The target was a bacterial RNA-binding S4 domain-containing protein, with this sequence: MTQPDGTPVRIDVWVWAVRLFKTRGAAADAVRAGHVKLNGASVKPATQVVPGDTVRIWKDHREMTLEVLATVRKRVGAPVARRCYADHSPPPPPKEVLASMPVRDRGAGRPTKKERRELDRLHGRR

The starting design was a minibinder of 79 residues: QPLTVEEYLDLGWEEVDRMFSRLLASRGARLSLDEEQDLLDVVTEWMDRQPVGRFETPRAFFRFARRAMRIVFRRWANR

The predicted pose of the binder on its target:
């Protein structure tokens, strides 16, 4: 659906689109707070990025250093997102946080009625 | 072990996105890319608030997502 390319994209959109932030608002806030830097400089949320740029992100008690390989304007899934940048970050803290999570090919079966009840609670409870 | 909401969204995003696009099309809705993504953010934020283990299977996850999409769209459409 969304295809990575080289069209300039706002940095707040790009970091969200490649799944480094959960929401567009959180991404914009992080850029404004100076937690996202482009080519070594603090930037505005609207600043555009292109392939070849270096993006540094301070998040979750670590710094990530990413080379932009491609841009997208719309949020993409993790496999596509990983193709949009090269991760040059320092090793994570020894805390194993690290520690790799199990492969995500688990999970099977069918929806449950509990799931419907939770949706109704989300919608109807205040 | 069941996947977390974050893991489902990471791995299944294209299907989530496709499901929402189909919903919009079935309702004859025309949203800009920004509007569509903002509404989808609302959907995913609601899903992200669900308890760990809430979605025991991929089918359960996508069924919940579809219901949430209908609710979010209905609210938007009625504003």
């Amino acid at each position: 659906m969304t295809q990575p390319d080289g069209t300039p994209v706002r940095i707040d959109v790009w970091v969200w689109a490649v799944r480094l932030f959960k929401t567009r608002g959180a991404a914009a806030d992080a850029v404004r707070a100076g937690h996202v830097k482009l080519n070594g400089a603090s930037v505005k949320p609207a600043t555009q990025v292109v392939p070849g740029d270096t993006v540094r992100i301070w998040k979750d008690h670590r710094e990530m250093t990413l080379e932009v390989l491609a841009t997208v304007r719309k949020r993409v899934g993790a496999p596509v997102a990983r193709r949009c940048y090269a991760d040059h970050s320092p090793p994570p803290p020894p805390k194993e946080v690290l520690a790799s999570m199990p492969v995500r090919d688990r999970g099977a079966g069918r929806p449950t009625k509990k799931e419907r009840r939770e949706l109704d609670r989300l919608h109807g409870r205040r | 072990q069941p996947l977390t909401v974050e893991e489902y969204l990471d791995l299944g995003w294209e299907e989530v996105d496709r499901m929402f696009s189909r919903l919009l099309a079935s309702r004859g809705a025309r949203l800009s890319l920004d509007e569509e993504q903002d509404l989808l953010d609302v959907v995913t934020e609601w899903m992200d608030r669900q308890p760990v283990g809430r979605f025991e299977t991929p089918r359960a996850f996508f069924r919940f997502a579809r219901r949430a999409m209908r609710i979010v769209f209905r609210r938007w459409a009625n504003r």

The site was rich in positive charge. Helix 1 of the binder lay against target Arg19 and the stretch from Lys74 to Ala78, mostly loop, while helix 2 met target Trp16, Lys22, Thr23, Arg24, Arg73 and Lys74. Nothing here was measured; every structure and every effect was predicted.

We began with Trp13Gly and Thr57Ile in the binder, and the predicted effect was negative. Trp13, in helix 1, had rested on target Arg75, Val76 and Gly77 and hydrogen-bonded to the Arg75 backbone, whereas Thr57, in a loop, had no lasting contact. The mutant could not be placed reliably, plausibly because glycine left that surface uncovered.

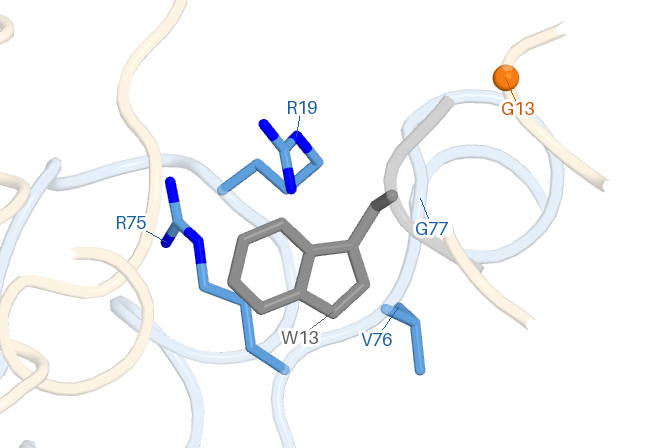
Trp13Gly is laid onto the earlier pose, with the old side chain gray, the new residue orange, and target Arg19, Arg75, Val76 and Gly77 blue. These views use one predicted model apiece and draw its polar contacts as dashes; only those that persist from model to model count as bonds in the text.

For Thr57Glu with Phe61Arg, the predicted effect was also negative. Neither original residue had steadily touched the target, so contacts did not explain why the pose became uncertain. Trading an aromatic ring for a charge may have unsettled the binder's own helix 3.

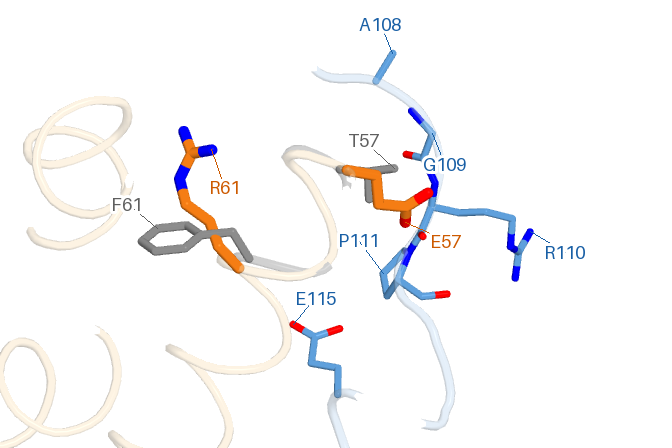
Thr57Glu and Phe61Arg are overlaid on the earlier pose, with target Arg110, Pro111 and Glu115.

Gln1Tyr and Asp17Glu together had a negative predicted effect. Gln1 had no regular partner, but Asp17, in helix 1, had formed a salt bridge with target Lys74. Glutamate kept the charge and lengthened the reach, perhaps awkwardly, though there was no dependable pose to inspect.

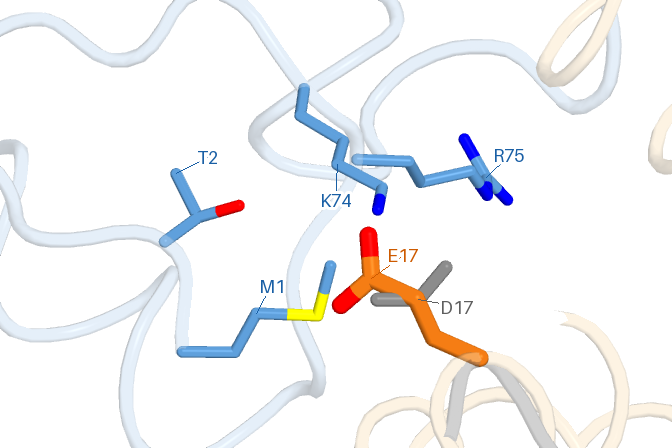
Asp17Glu is set on the earlier pose, with target Lys74 and Arg75.

The next mutant carried Trp13Tyr and Thr57Ser, and its predicted effect was roughly neutral. In a shifted pose, tyrosine still lay against target Arg75 and Val76, without the backbone hydrogen bond or the Gly77 contact. Ser57 stayed out of the interface. Another large aromatic ring apparently sufficed, but the starting design remained the running best.

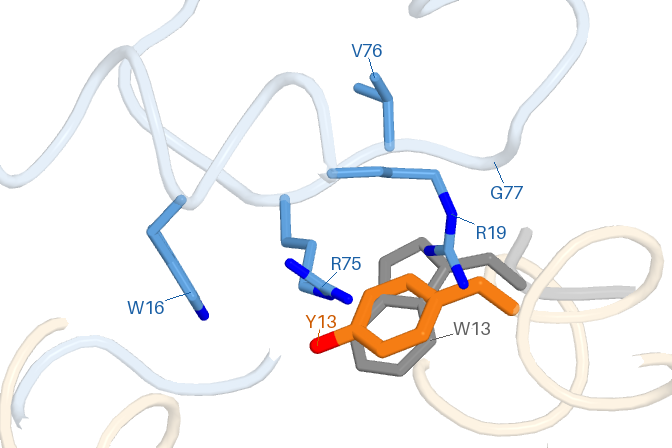
Trp13Tyr appears with target Trp16, Arg19 and Arg75 to Gly77.

With Trp13His and Thr57Ser, the predicted effect was negative, and no convincing complex emerged. This mutant differed from the previous one only at position 13, so histidine served less well than tyrosine. Its smaller, more polar ring probably covered the target loop poorly.

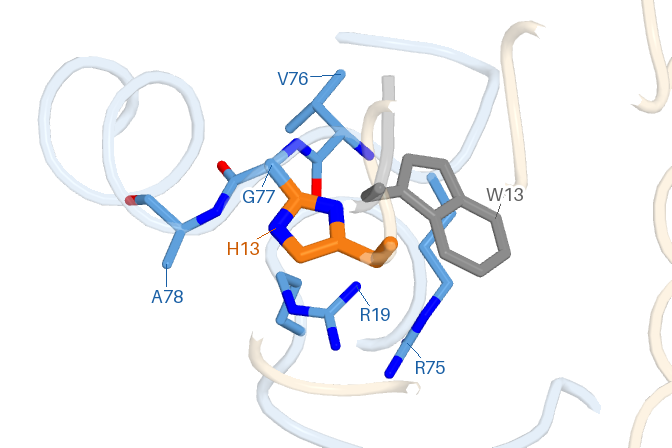
Trp13His is shown with target Arg19 and Arg75 to Ala78.

Leu9Asn with Gln50Glu gave a negative predicted effect. Leu9 had hydrogen-bonded to target Arg19 through its backbone, and Gln50, in a loop, had no stable contact. Asparagine could offer the same backbone bond but suits a helix less well, which might account for the poorly defined pose.

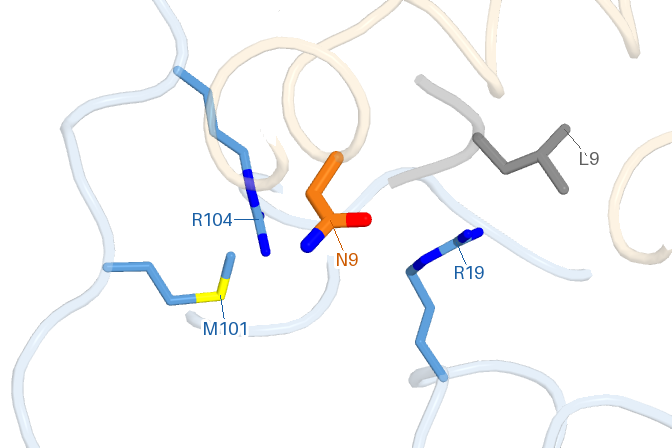
Leu9Asn is overlaid on the earlier pose, with target Arg19, Met101 and Arg104.

Pairing Trp13His with Gln50Glu was likewise predicted to have a negative effect. The binder found no clear position. Losing tryptophan's broad contact with target Arg75 to Gly77 was a likely cause, although the added charge in the binder's loop could have contributed.

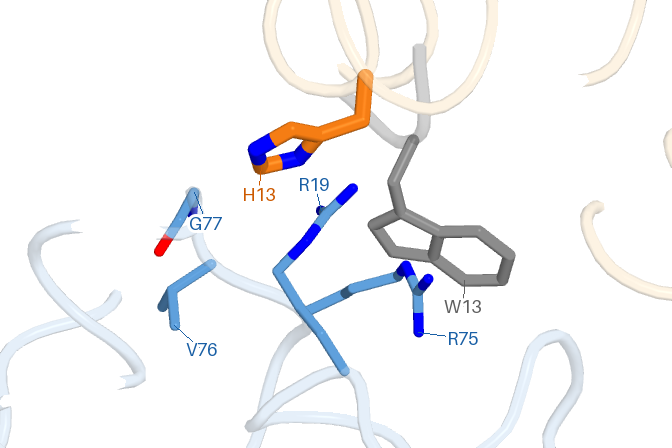
Trp13His is drawn with target Arg19, Arg75, Val76 and Gly77.

Glu14Asp and Glu45Met left the prediction about unchanged. Glu14 had hydrogen-bonded to the backbone of target Gly77, which the shorter aspartate only grazed as the pose moved. In helix 2, methionine leaned on target Thr23 as glutamate had. Neither that hydrogen bond nor the charge at 45 seemed essential.

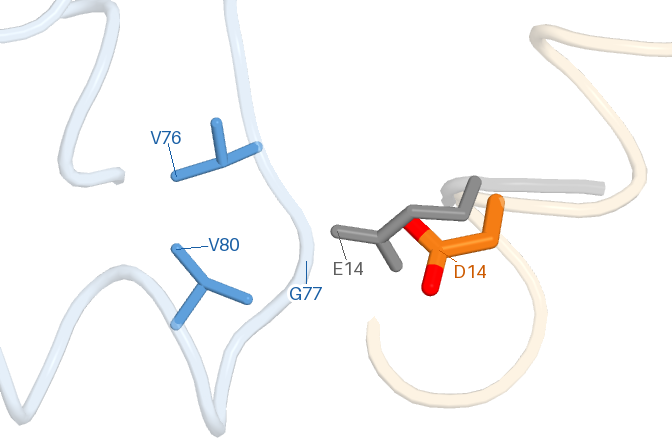
Glu14Asp appears with target Val76, Gly77 and Val80.

Then came Glu7Asp and Arg59Phe, with an essentially neutral predicted effect. These positions, in helices 1 and 3, had no persistent contact with the target before or after. The pose shifted, and neither substitution was kept.

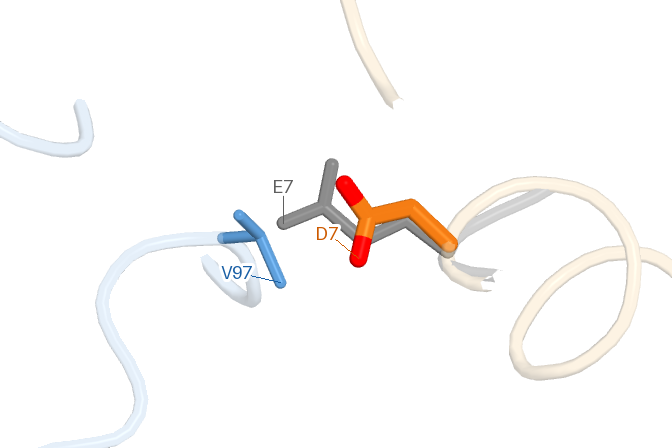
Glu7Asp is shown with target Val97, the old binder laid onto the new pose.

Combining Trp13Tyr with Ala60Glu produced a negative predicted effect and no trustworthy pose. Tyrosine had been tolerated alongside Ser57, so suspicion fell on Glu60. Ala60 had not engaged the target, and a larger, charged residue there may have disturbed the packing of helix 3.

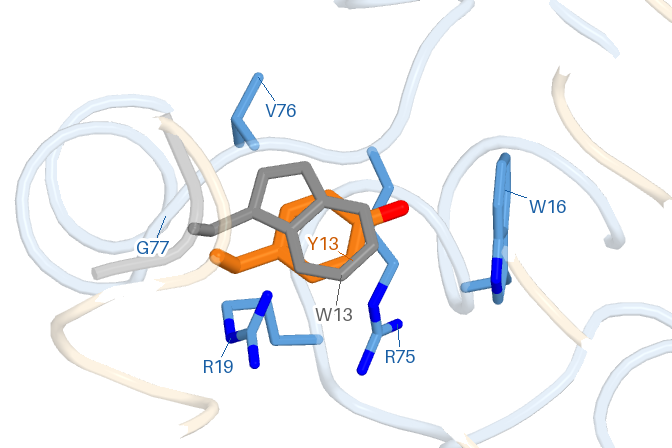
Trp13Tyr is set on the earlier pose, with target Trp16, Arg19 and Arg75 to Gly77.

The predicted effect of Asp17Ser with Arg59Ala was close to neutral. Serine gave up the salt bridge to target Lys74, position 59 remained uninvolved, and the binder shifted. That bridge therefore looked dispensable, at least in this combination.

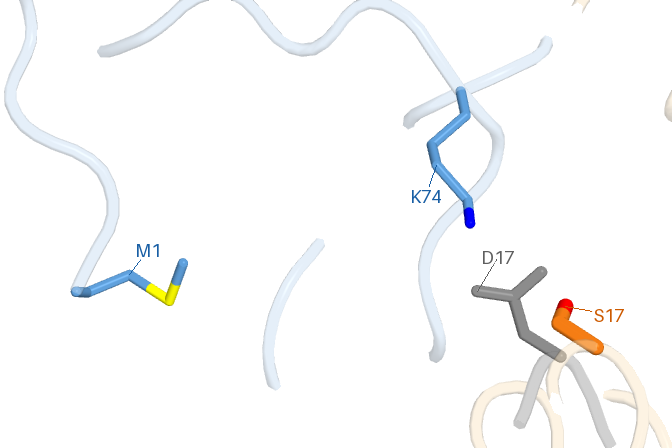
Asp17Ser is drawn with target Met1 and Lys74.

Asp10Glu and Phe61Tyr had a negative predicted effect. Asp10, in helix 1, had touched target Arg19 and Ala78, with a salt bridge to the first and a bond between backbones to the second. The mutant's placement was uncertain. Either the longer acid or the new hydroxyl at 61, outside the interface, could have been responsible.

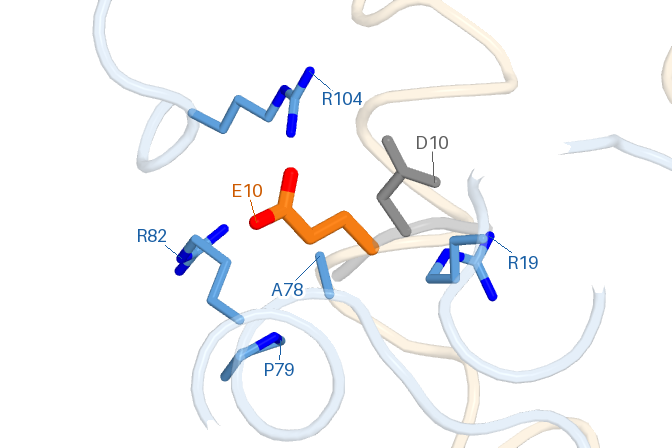
Asp10Glu is overlaid on the earlier pose, with target Arg19, Ala78 and Pro79.

For Phe61Arg with Ile71Met, the predicted effect was negative, with no settled pose. Neither helix 3 residue had made a lasting target contact. Every mutant that replaced Phe61 had fared worse, hinting at a role in the binder's fold, though it was never changed alone.

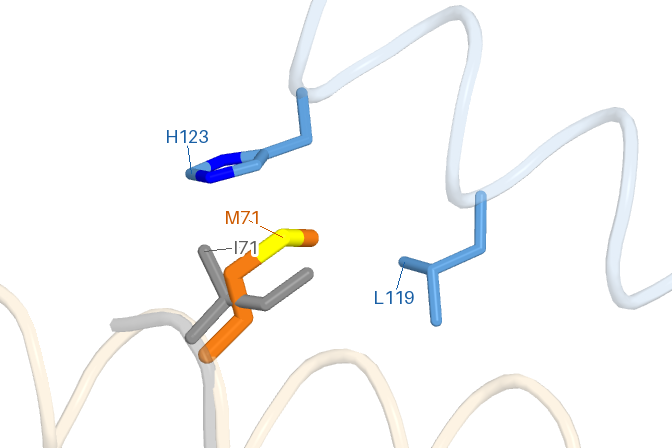
Ile71Met is set on the earlier pose, with target Leu119 and His123.

Asp10Gln and Val52Thr had a strongly positive predicted effect. Glutamine lost the salt bridge to target Arg19 and the packing around it, but kept the backbone hydrogen bond with target Ala78. The pose shifted, and binder Leu11 came to rest on target Pro79. Position 52, in a loop, had no steady contact as either valine or threonine. The new nonpolar contact may have helped, but the credit could not be divided between the substitutions. This mutant became the running best.

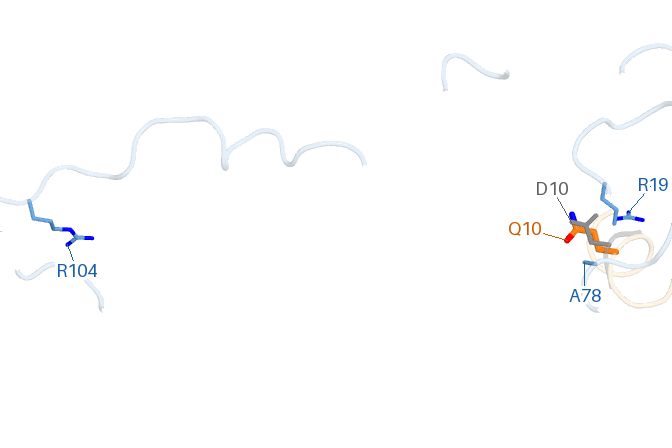
Asp10Gln appears with target Arg19, Ala78 and Arg104.

On that background, Glu6Asp and Gln10Asp gave a negative predicted effect. Asp6 formed a salt bridge with target Lys22, where Glu6 had held no partner, and Asp10 recovered its bridge to target Arg19. Meanwhile, binder Leu11 left target Pro79. Extra salt bridges evidently did not guarantee a better design.

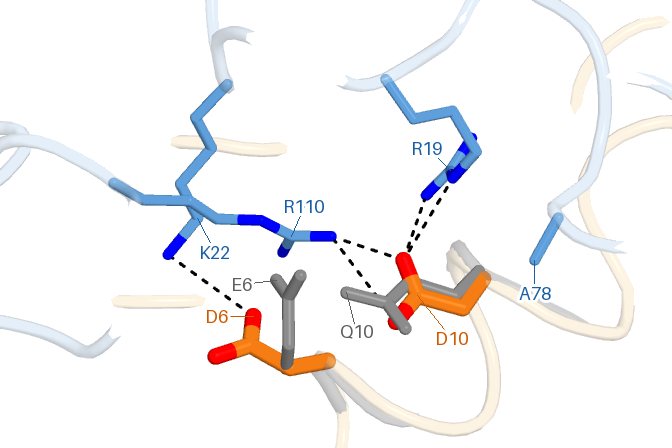
Gln10Asp and Glu6Asp are shown with target Arg19, Lys22 and Ala78, the old binder laid onto the new pose.

When Leu9Asn accompanied Gln10Asp, the predicted effect was strongly negative. Leu9 and Gln10 had made backbone hydrogen bonds to target Arg19 and Ala78, respectively, and the mutant had no reliable placement. Both mutants containing Asn9 had now lost ground, consistent with leucine supporting this part of helix 1.

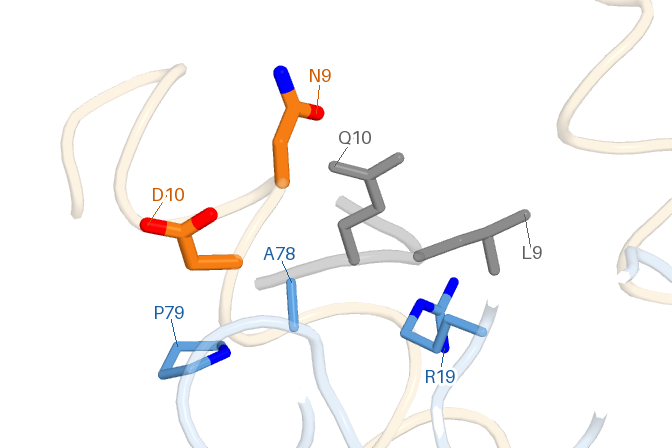
Gln10Asp and Leu9Asn are overlaid on the earlier pose, with target Arg19, Ala78 and Pro79.

For Gln10Asp with Glu45Gln, the predicted effect was large and positive. Asp10 again bridged to target Arg19, binder Leu11 again left target Pro79, and Gln45 lay against target Thr23 as glutamate had. Helix 2 gained contacts elsewhere: Leu33 met target Arg73, the Asp34 backbone hydrogen-bonded to target Arg24, and Gln37 bonded to the backbone of target Arg75. Since Gln10Asp had also appeared in losing mutants, a neutral residue at 45 may have let helix 2 seat better, although Glu45Gln was not tested alone. This became the running best, with Thr52 retained.

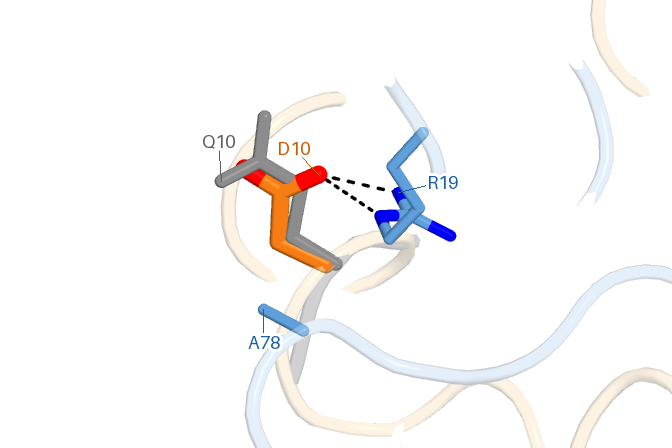
Gln10Asp is shown with target Arg19 and Ala78, the old binder laid onto the new pose.

Trp13Asp and Asp38Glu together had a strongly negative predicted effect. Trp13 had covered target Arg75 to Gly77, and Asp38, in helix 2, had nestled against target Arg24 in a salt bridge. No credible pose remained. A small acid probably could not replace the ring, even on this basic surface, though lengthening residue 38 may also have hurt.

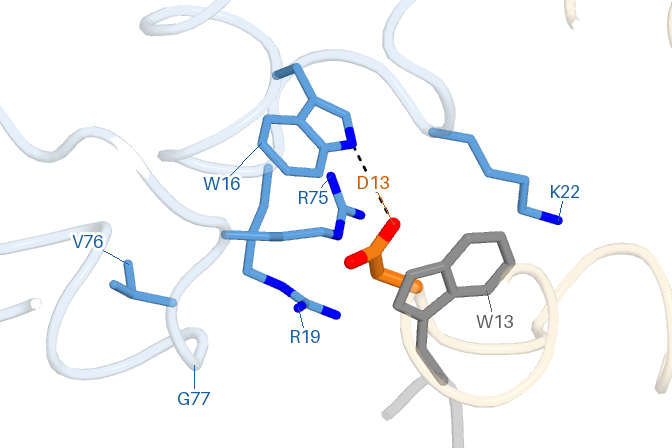
Trp13Asp is drawn with target Trp16, Arg19, Lys22 and Arg75 to Gly77.

The best design overall came from Gln10Asp with Glu45Gln. It differed from the start only by Val52Thr and Glu45Gln, yet was predicted to be far better, with a confidently modelled interface.

Its sequence was: QPLTVEEYLDLGWEEVDRMFSRLLASRGARLSLDEEQDLLDVVTQWMDRQPTGRFETPRAFFRFARRAMRIVFRRWANR

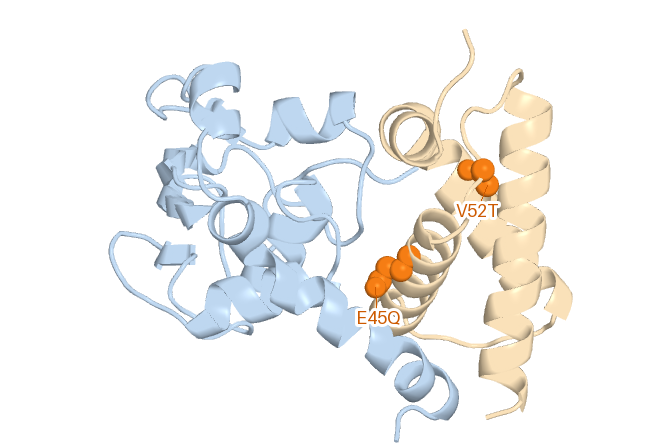
The whole final complex shows the target in pale blue and the binder in pale orange, with Thr52 and Gln45 as orange spheres.

So what did this target want? In helix 1, the predictions favored a large aromatic residue at 13, lying along the target loop at Arg75 and Val76. Tryptophan was retained, and tyrosine was tolerated in one pairing. Leu9 and position 10 supplied backbone hydrogen bonds to target Arg19 and Ala78, and both aspartate and glutamine at 10 appeared in improved designs. The bonds made by Glu14 and Asp17 seemed less important.

In helix 2, the favored design set acids against the target's basic residues, Asp34 and Asp38 at Arg24 and Asp48 at Lys22. Nonpolar Leu33 lay on target Arg73 and Lys74, Gln37 touched target Trp16 and Lys74 while bonding to the Arg75 backbone, and Asp41 hydrogen-bonded to target Trp16 and the Arg24 backbone. Neutral Gln45 against target Thr23 and polar Thr52 in the binder's loop completed the design, though each had arrived with another substitution.

The predictions disfavored mutants with glycine, histidine or aspartate at 13, asparagine at 9, glutamate at 60, or a replacement for Phe61, as well as those lengthening aspartate to glutamate at 6's neighbours along the interface, positions 10, 17 and 38. Those warnings all came from paired substitutions. Overall, the predictions favored preserving aromatic packing and the backbone hydrogen bonds at 9 and 10 over simply adding negative charge to face a positive site.